Student: The target is a bacterial four helix bundle protein: MIVADLSERLYNFALKIVQLVRVLPKELSAFEIGRQLLRSGTSIAANYEEAKAGFSREDFTYKMSICFKEAKETNFWLRILRDSKIIGESSLKDLIAESDEIQKILAQSVKTLKNKN
The starting nanobody, numbered sequentially along its chain, is: EVQLLESGGGLVQPGGSLRLSCAASGFSLSDFATSWVRQAPGKGPEWVSGISGDGGSTYYADSVKGRFTISRDNSKNTLYLQMNSLRAEDTAVYYCAKTLFLSNGLVIILYRGQGTLVTVSS

Computed backbone of the complex, before any changes:
Amino acid sequence: MIVADLSERLYNFALKIVQLVRVLPKELSAFEIGRQLLRSGTSIAANYEEAKAGFSREDFTYKMSICFKEAKETNFWLRILRDSKIIGESSLKDLIAESDEIQKILAQSVKTLKNKN
Amino acid sequence: EVQLLESGGGLVQPGGSLRLSCAASGFSLSDFATSWVRQAPGKGPEWVSGISGDGGSTYYADSVKGRFTISRDNSKNTLYLQMNSLRAEDTAVYYCAKTLFLSNGLVIILYRGQGTLVTVSS
Repeated sequence: MIVADLSERLYNFALKIVQLVRVLPKELSAFEIGRQLLRSGTSIAANYEEAKAGFSREDFTYKMSICFKEAKETNFWLRILRDSKIIGESSLKDLIAESDEIQKILAQSVKTLKNKN
Repeated sequence: EVQLLESGGGLVQPGGSLRLSCAASGFSLSDFATSWVRQAPGKGPEWVSGISGDGGSTYYADSVKGRFTISRDNSKNTLYLQMNSLRAEDTAVYYCAKTLFLSNGLVIILYRGQGTLVTVSS
């Protein structure tokens, strides 16, 4: 089995989202999408830290589902940036790939928590 | 607040034995899978052993099978690792961890303690 510390990974992802938003073009569509992306992309890590503070399995599961929702929204905004061509695809490729992996990990985590494993 | 406090590490000769303990607070061992994870100097973390929340399943890395035994006492909320037939390559800081076991073989560390040092040396 391979171990992973999700806190650091989500924090580093949030930093990369901040860096991406800083270099978006100065136009209305980029500003509005960037604002949403910044909120959702940094919220994954923030909600994960809050989830770990919980005492009950039920509370932890609920807060992890919020992390998953934020990861899904983040992936959506990144794909919108790619498909609208607001910024070059080479700037997004690694972030989209990482957001996909984060979604999978969070989905599997919520499934495991709901199945009492 | 979640706390995991490891103890029982020390210096032992090859072939020797040690028993590690981990006192957990802020959650019940019966609600979450828990693991022992070790980290040798200059290496990444290595999962050693785990036990499911319901206690029905125990798991071991191939490198420790037959030598190490994970157990727990739910009344004391304490996890144990009995380490027998110790080898030089078992030298590491051993961490107790609250974990999730994912079906793809990934172990997510939710929280870990500060660790206890095990040194196996002549």

Tutor: All structures and binding effects here are model predictions, not experimental findings.

Student: What does the binder replacement V107->F do in CDR3?

Tutor: It is predicted to weaken binding. The backbone hydrogen bonds to target I2 and A4 survive, as does contact with M1, but both this residue and binder W47 lose target V3. Phenylalanine probably fits less neatly, and valine stays.

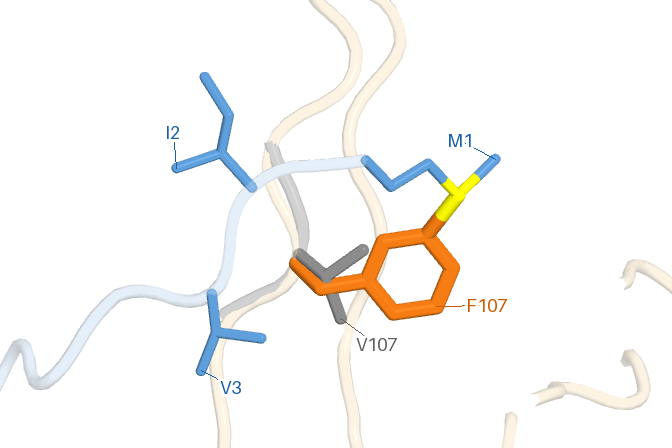
V107->F beside target M1, I2 and V3, with the old side chain gray, the new one orange and target residues blue. Each close-up shows one of several predicted models, with close polar atoms joined by dashes; the text follows the consensus of the predictions, so the two can differ.

Student: And L102->F, in the same loop?

Tutor: The modelled interaction gets much weaker. Leucine rests against target Q108, whereas phenylalanine cannot be placed reliably, so the cause is uncertain. The parent sequence stands.

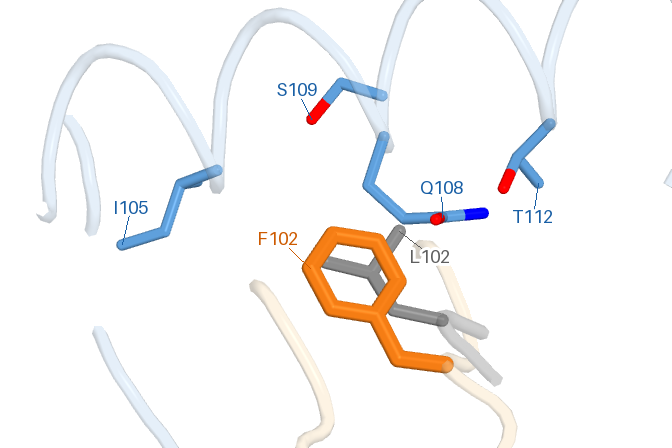
L102->F with target I105, Q108, S109 and T112.

Student: What about L29->F in CDR1?

Tutor: A large predicted gain, and this mutant becomes the parent sequence. Neither side chain steadily touches the target. However, binder S28 gains packing and a backbone hydrogen bond with target F55, and binder D31 gains a hydrogen bond to the backbone of target R57. Phenylalanine may shape the loop from within.

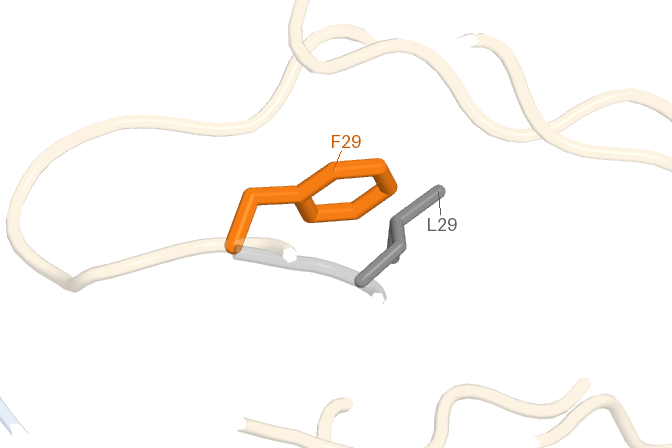
L29->F, with no target residue near enough to draw.

Student: How does S103->P fare in CDR3?

Tutor: Predicted binding is about the same. Proline adds contact with target Q108 where serine has no steady partner, but without evident benefit, so serine stays.

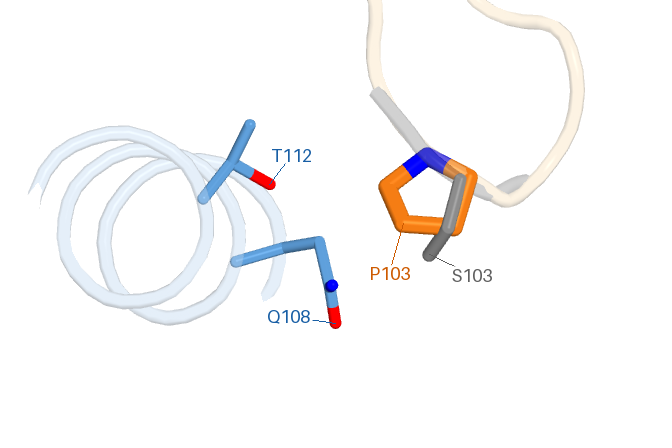
S103->P with target Q108 and T112.

Student: And L106->I, further along?

Tutor: It is computed to be neutral and is not kept. Leucine lies against target I2 and A4, which isoleucine only grazes, and binder V107 loses target V3. Some loosening here seems tolerable.

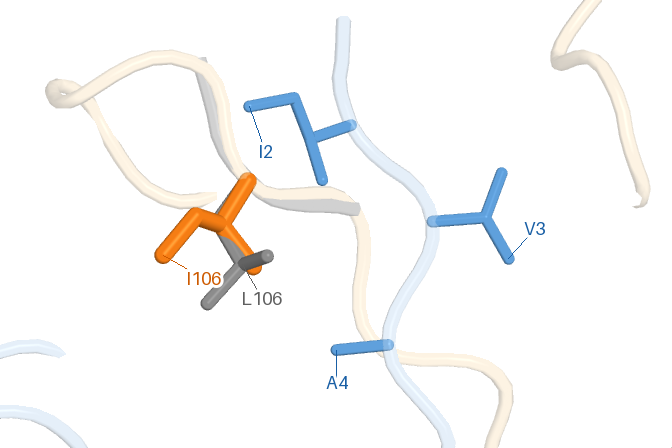
L106->I with target I2, V3 and A4.

Student: What happens with I108->N in CDR3?

Tutor: It is predicted to destabilize the complex, so isoleucine remains. Packing against target L6 gives way to a hydrogen bond with target Y48. Binder F101 gains target M1, while binder W47 loses target V3. The polar bond probably cannot repay the lost hydrophobic contact.

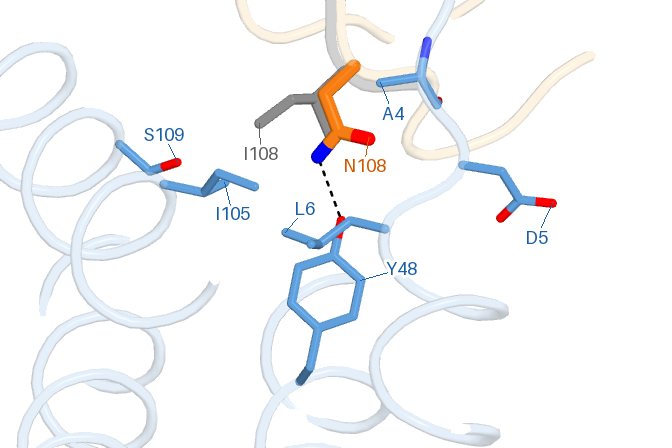
I108->N among target residues including L6 and Y48.

Student: And nearby L110->T?

Tutor: The modelled interaction hardly changes, and leucine stays. Threonine keeps target F60 and adds K52, but binder K98 and Y111 lose their contacts with that lysine, and binder D31 loses a hydrogen bond to target R57. These shifts may cancel.

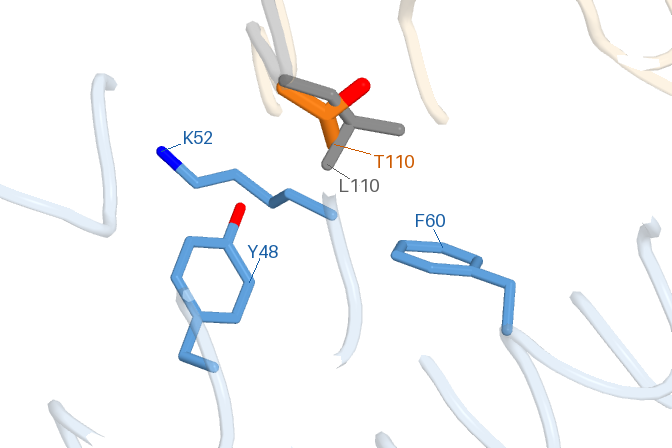
L110->T with target Y48, K52 and F60.

Student: What does K98->D do at the base of CDR3?

Tutor: It is computed to be strongly unfavorable and is dropped. Lysine donates hydrogen bonds to the target backbone at K52 and G54, which aspartate cannot do. Binder Y111 picks up a bond to target K52, but packing on target F55 and V3 also diminishes.

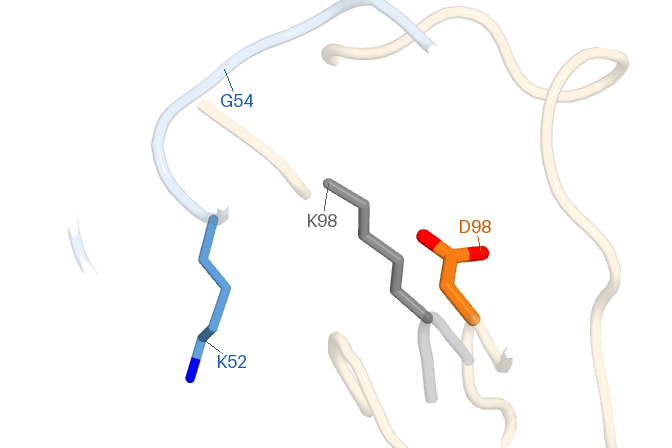
K98->D with target K52 and G54.

Student: What about L110->W?

Tutor: A predicted loss, so leucine stays. Tryptophan reaches target K52 and L113 as well as F60, while binder K98 loses its bond to target K52. The neutral threonine mutant loses that bond too, so bulk is the likelier problem.

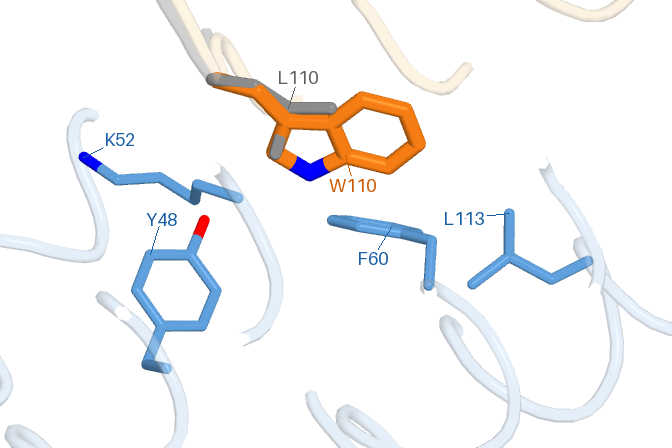
L110->W with target Y48, K52, F60 and L113.

Student: And I109->V, next door?

Tutor: Predicted binding holds level, and the parent sequence stands. Isoleucine contacts target V3 and pairs with the backbone of A4, whereas valine only brushes them and Y48. Binder P45 and V107 also lose target V3. The contacts do not explain this tolerance.

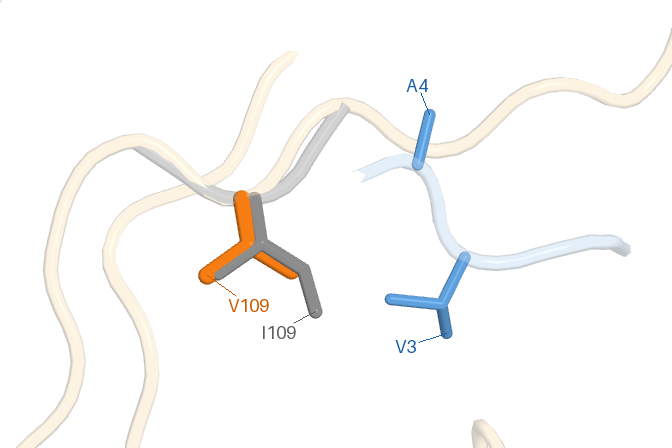
I109->V with target V3 and A4.

Student: How about Y111->F in CDR3?

Tutor: It is computed to make little difference, and tyrosine stays. Both rings lean on target K52, with phenylalanine adding A53, so the hydroxyl appears dispensable.

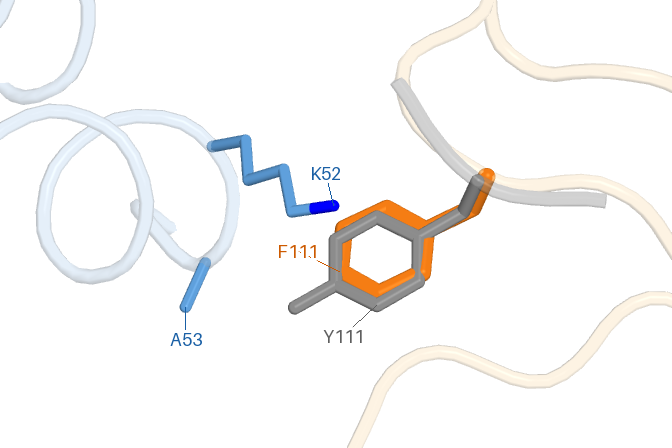
Y111->F with target K52 and A53.

Student: And G26->I in CDR1?

Tutor: The modelled interaction gets weaker, so glycine remains. Either residue only skims target F55. Binder F101 gains target M1, but binder K98 and Y111 lose target K52. A branched residue may restrict a backbone shape that glycine allows.

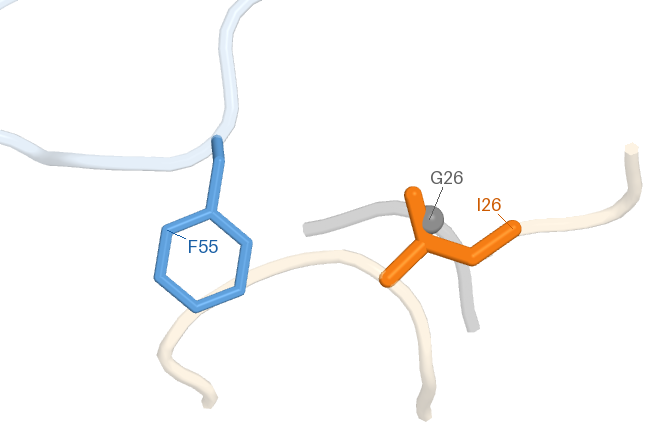
G26->I with target F55.

Student: What does D31->W do in that loop?

Tutor: It is predicted to weaken binding greatly and is discarded. Tryptophan keeps the packing and main-chain hydrogen bond with target R57, but loses the bond aspartate makes to that residue's backbone. A small acceptor probably suits this spot, and negative charge may help beside arginine.

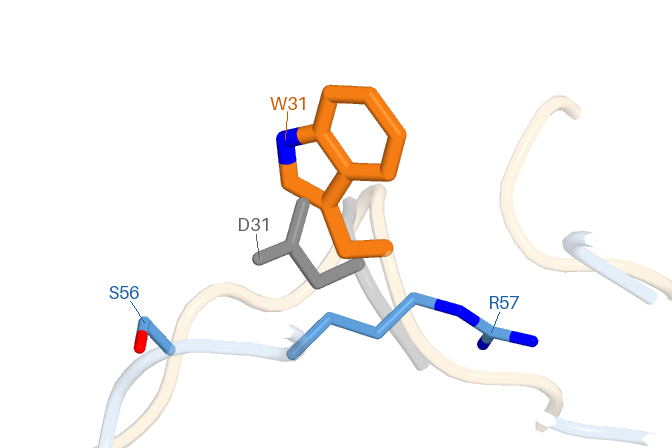
D31->W with target S56 and R57.

Student: And A33->E, also in CDR1?

Tutor: It is predicted to stabilize the complex and joins F29 in the parent sequence. Alanine has no steady target contact, while glutamate just reaches target N117, and the backbone of binder S30 gains a hydrogen bond to that residue. The benefit may be largely indirect.

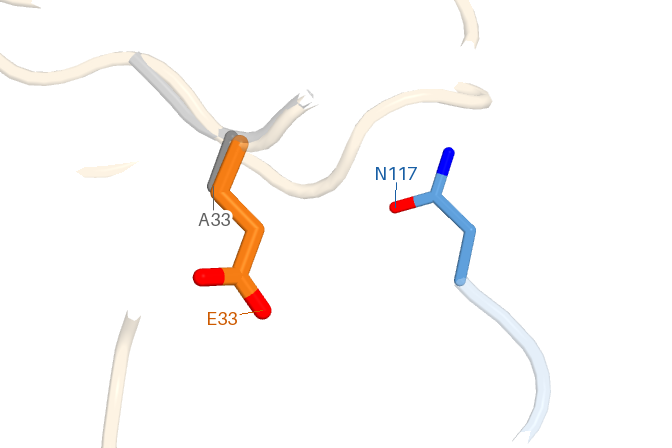
A33->E with target N117.

Student: How does I109->V behave in this parent sequence?

Tutor: Again the prediction is essentially unchanged, and isoleucine stays. Valine now keeps the backbone bond to target A4 but loses V3. Binder P45, W47 and V107 also lose target V3, while binder V37 gains it, perhaps compensating.

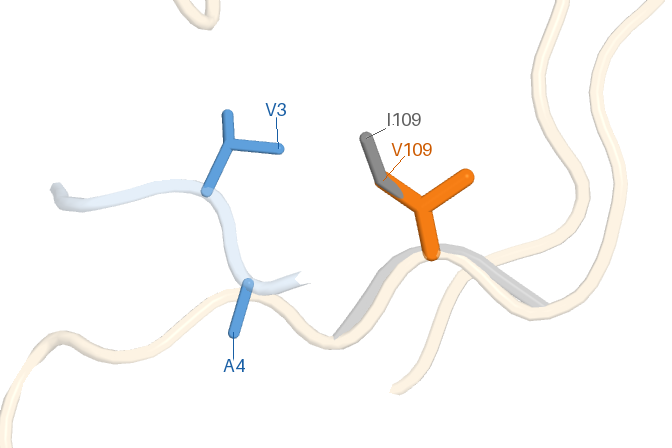
I109->V with target V3 and A4.

Student: And L102->F in this background?

Tutor: It is again a large predicted loss, so leucine stays. Phenylalanine keeps target Q108 and S109 and adds I105. Yet binder S103 loses its hydrogen bond to target Q108, and binder P45 and L106 lose target V3 and A4, respectively. The ring may be too bulky against this helix.

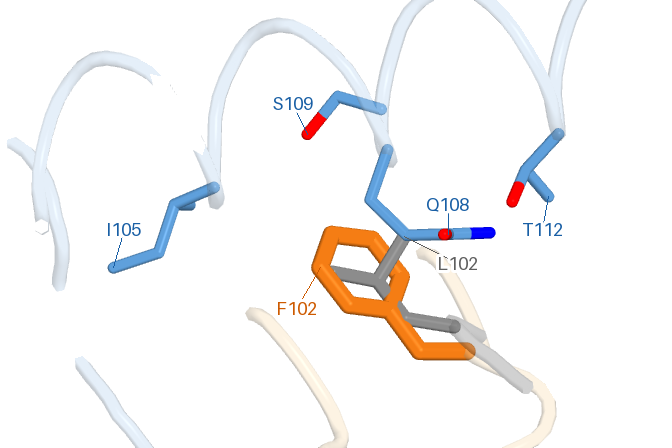
L102->F with target I105, Q108, S109 and T112.

Student: What about F27->L in CDR1?

Tutor: It is predicted to destabilize the complex markedly and is not kept. Both residues make only glancing contact around target F55, but binder S28 loses its hold there and binder S30 loses target N117, despite new contacts in CDR3. The ring probably supports the shape of CDR1.

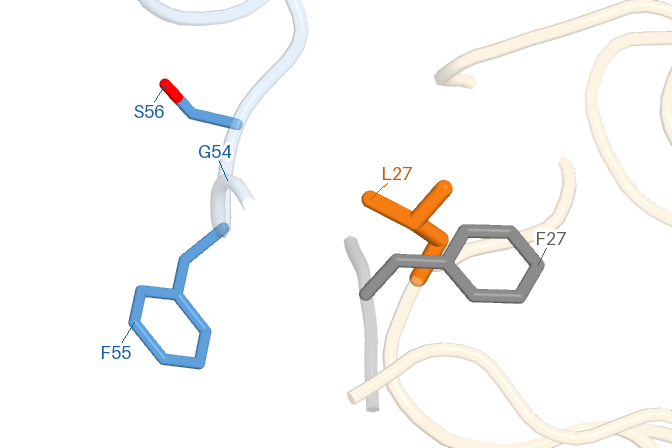
F27->L with target G54, F55 and S56.

Student: And L110->V?

Tutor: Computed binding stays about level, so leucine remains. Valine keeps target F60 and adds K52, and binder L100 gains target T112. Meanwhile binder K98 loses target K52, and binder Y111 loses target A53. As with threonine, a smaller side chain seems acceptable.

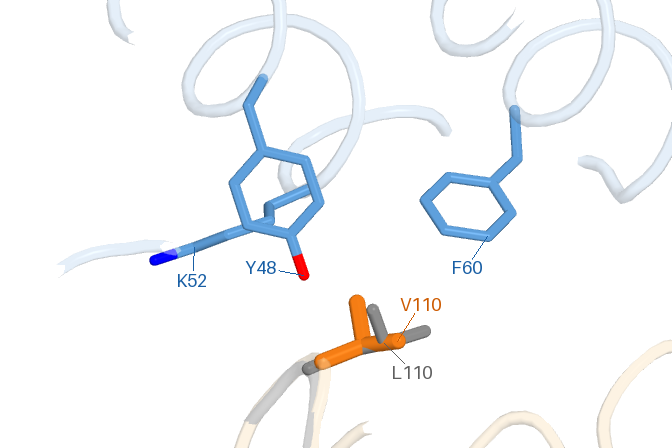
L110->V with target Y48, K52 and F60.

Student: What does F101->G do in CDR3?

Tutor: The modelled interaction gets stronger, and the replacement is kept. Phenylalanine only grazes target M1 and T112. Glycine still brushes the latter, and binder L106 gains contact with target I105. Removing a little-used ring may let the loop settle.

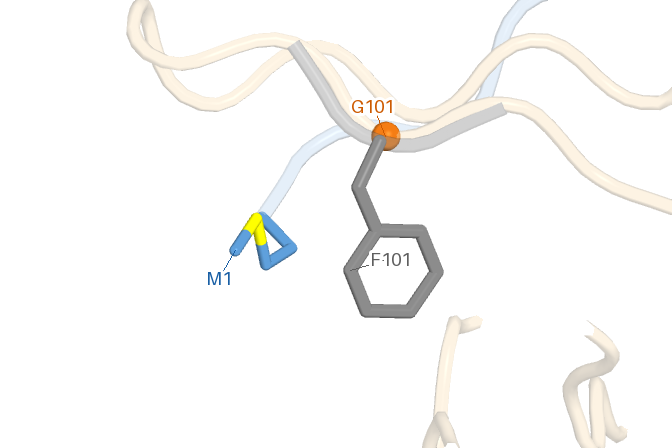
F101->G with target M1.

Student: Which design comes out best overall?

Tutor: The one carrying L29->F, A33->E and F101->G, predicted to bind far more strongly than the start, with a confidently modelled interface: EVQLLESGGGLVQPGGSLRLSCAASGFSFSDFETSWVRQAPGKGPEWVSGISGDGGSTYYADSVKGRFTISRDNSKNTLYLQMNSLRAEDTAVYYCAKTLGLSNGLVIILYRGQGTLVTVSS

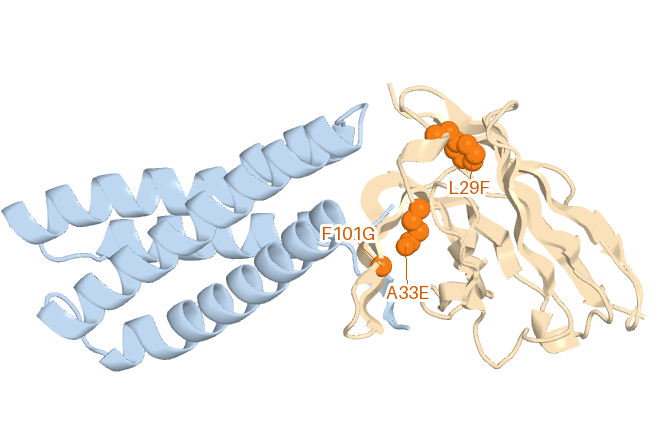
The final complex, with the target pale blue, the binder pale orange and side chains that differ from the start as orange spheres.

Student: What does this target want from a binder?

Tutor: The predictions favor a CDR3 that pairs like a strand with target I2 and A4, through the backbones of binder G105, V107 and I109. Hydrophobic side chains surround that pairing: binder L106 through I109, with framework V37, P45 and W47, cover the target's N-terminal segment. On the helices, binder L100, L102 and L110 supply aliphatic packing around target F60, Q108, S109 and L113.

They also favor hydrogen bonds to the target backbone from K52 to R57, using a lysine donor at binder 98, an aspartate acceptor at 31 and the backbone of S28. Binder phenylalanines at 27 and 29, glutamate at 33 and glycines at 26 and 101 are preferred despite little direct contact, possibly for loop shape.

They disfavor large aromatic rings at binder 31, 102, 107 and 110, asparagine at 108 and charge reversal at 98. Touching more target residues does not by itself bring a predicted gain.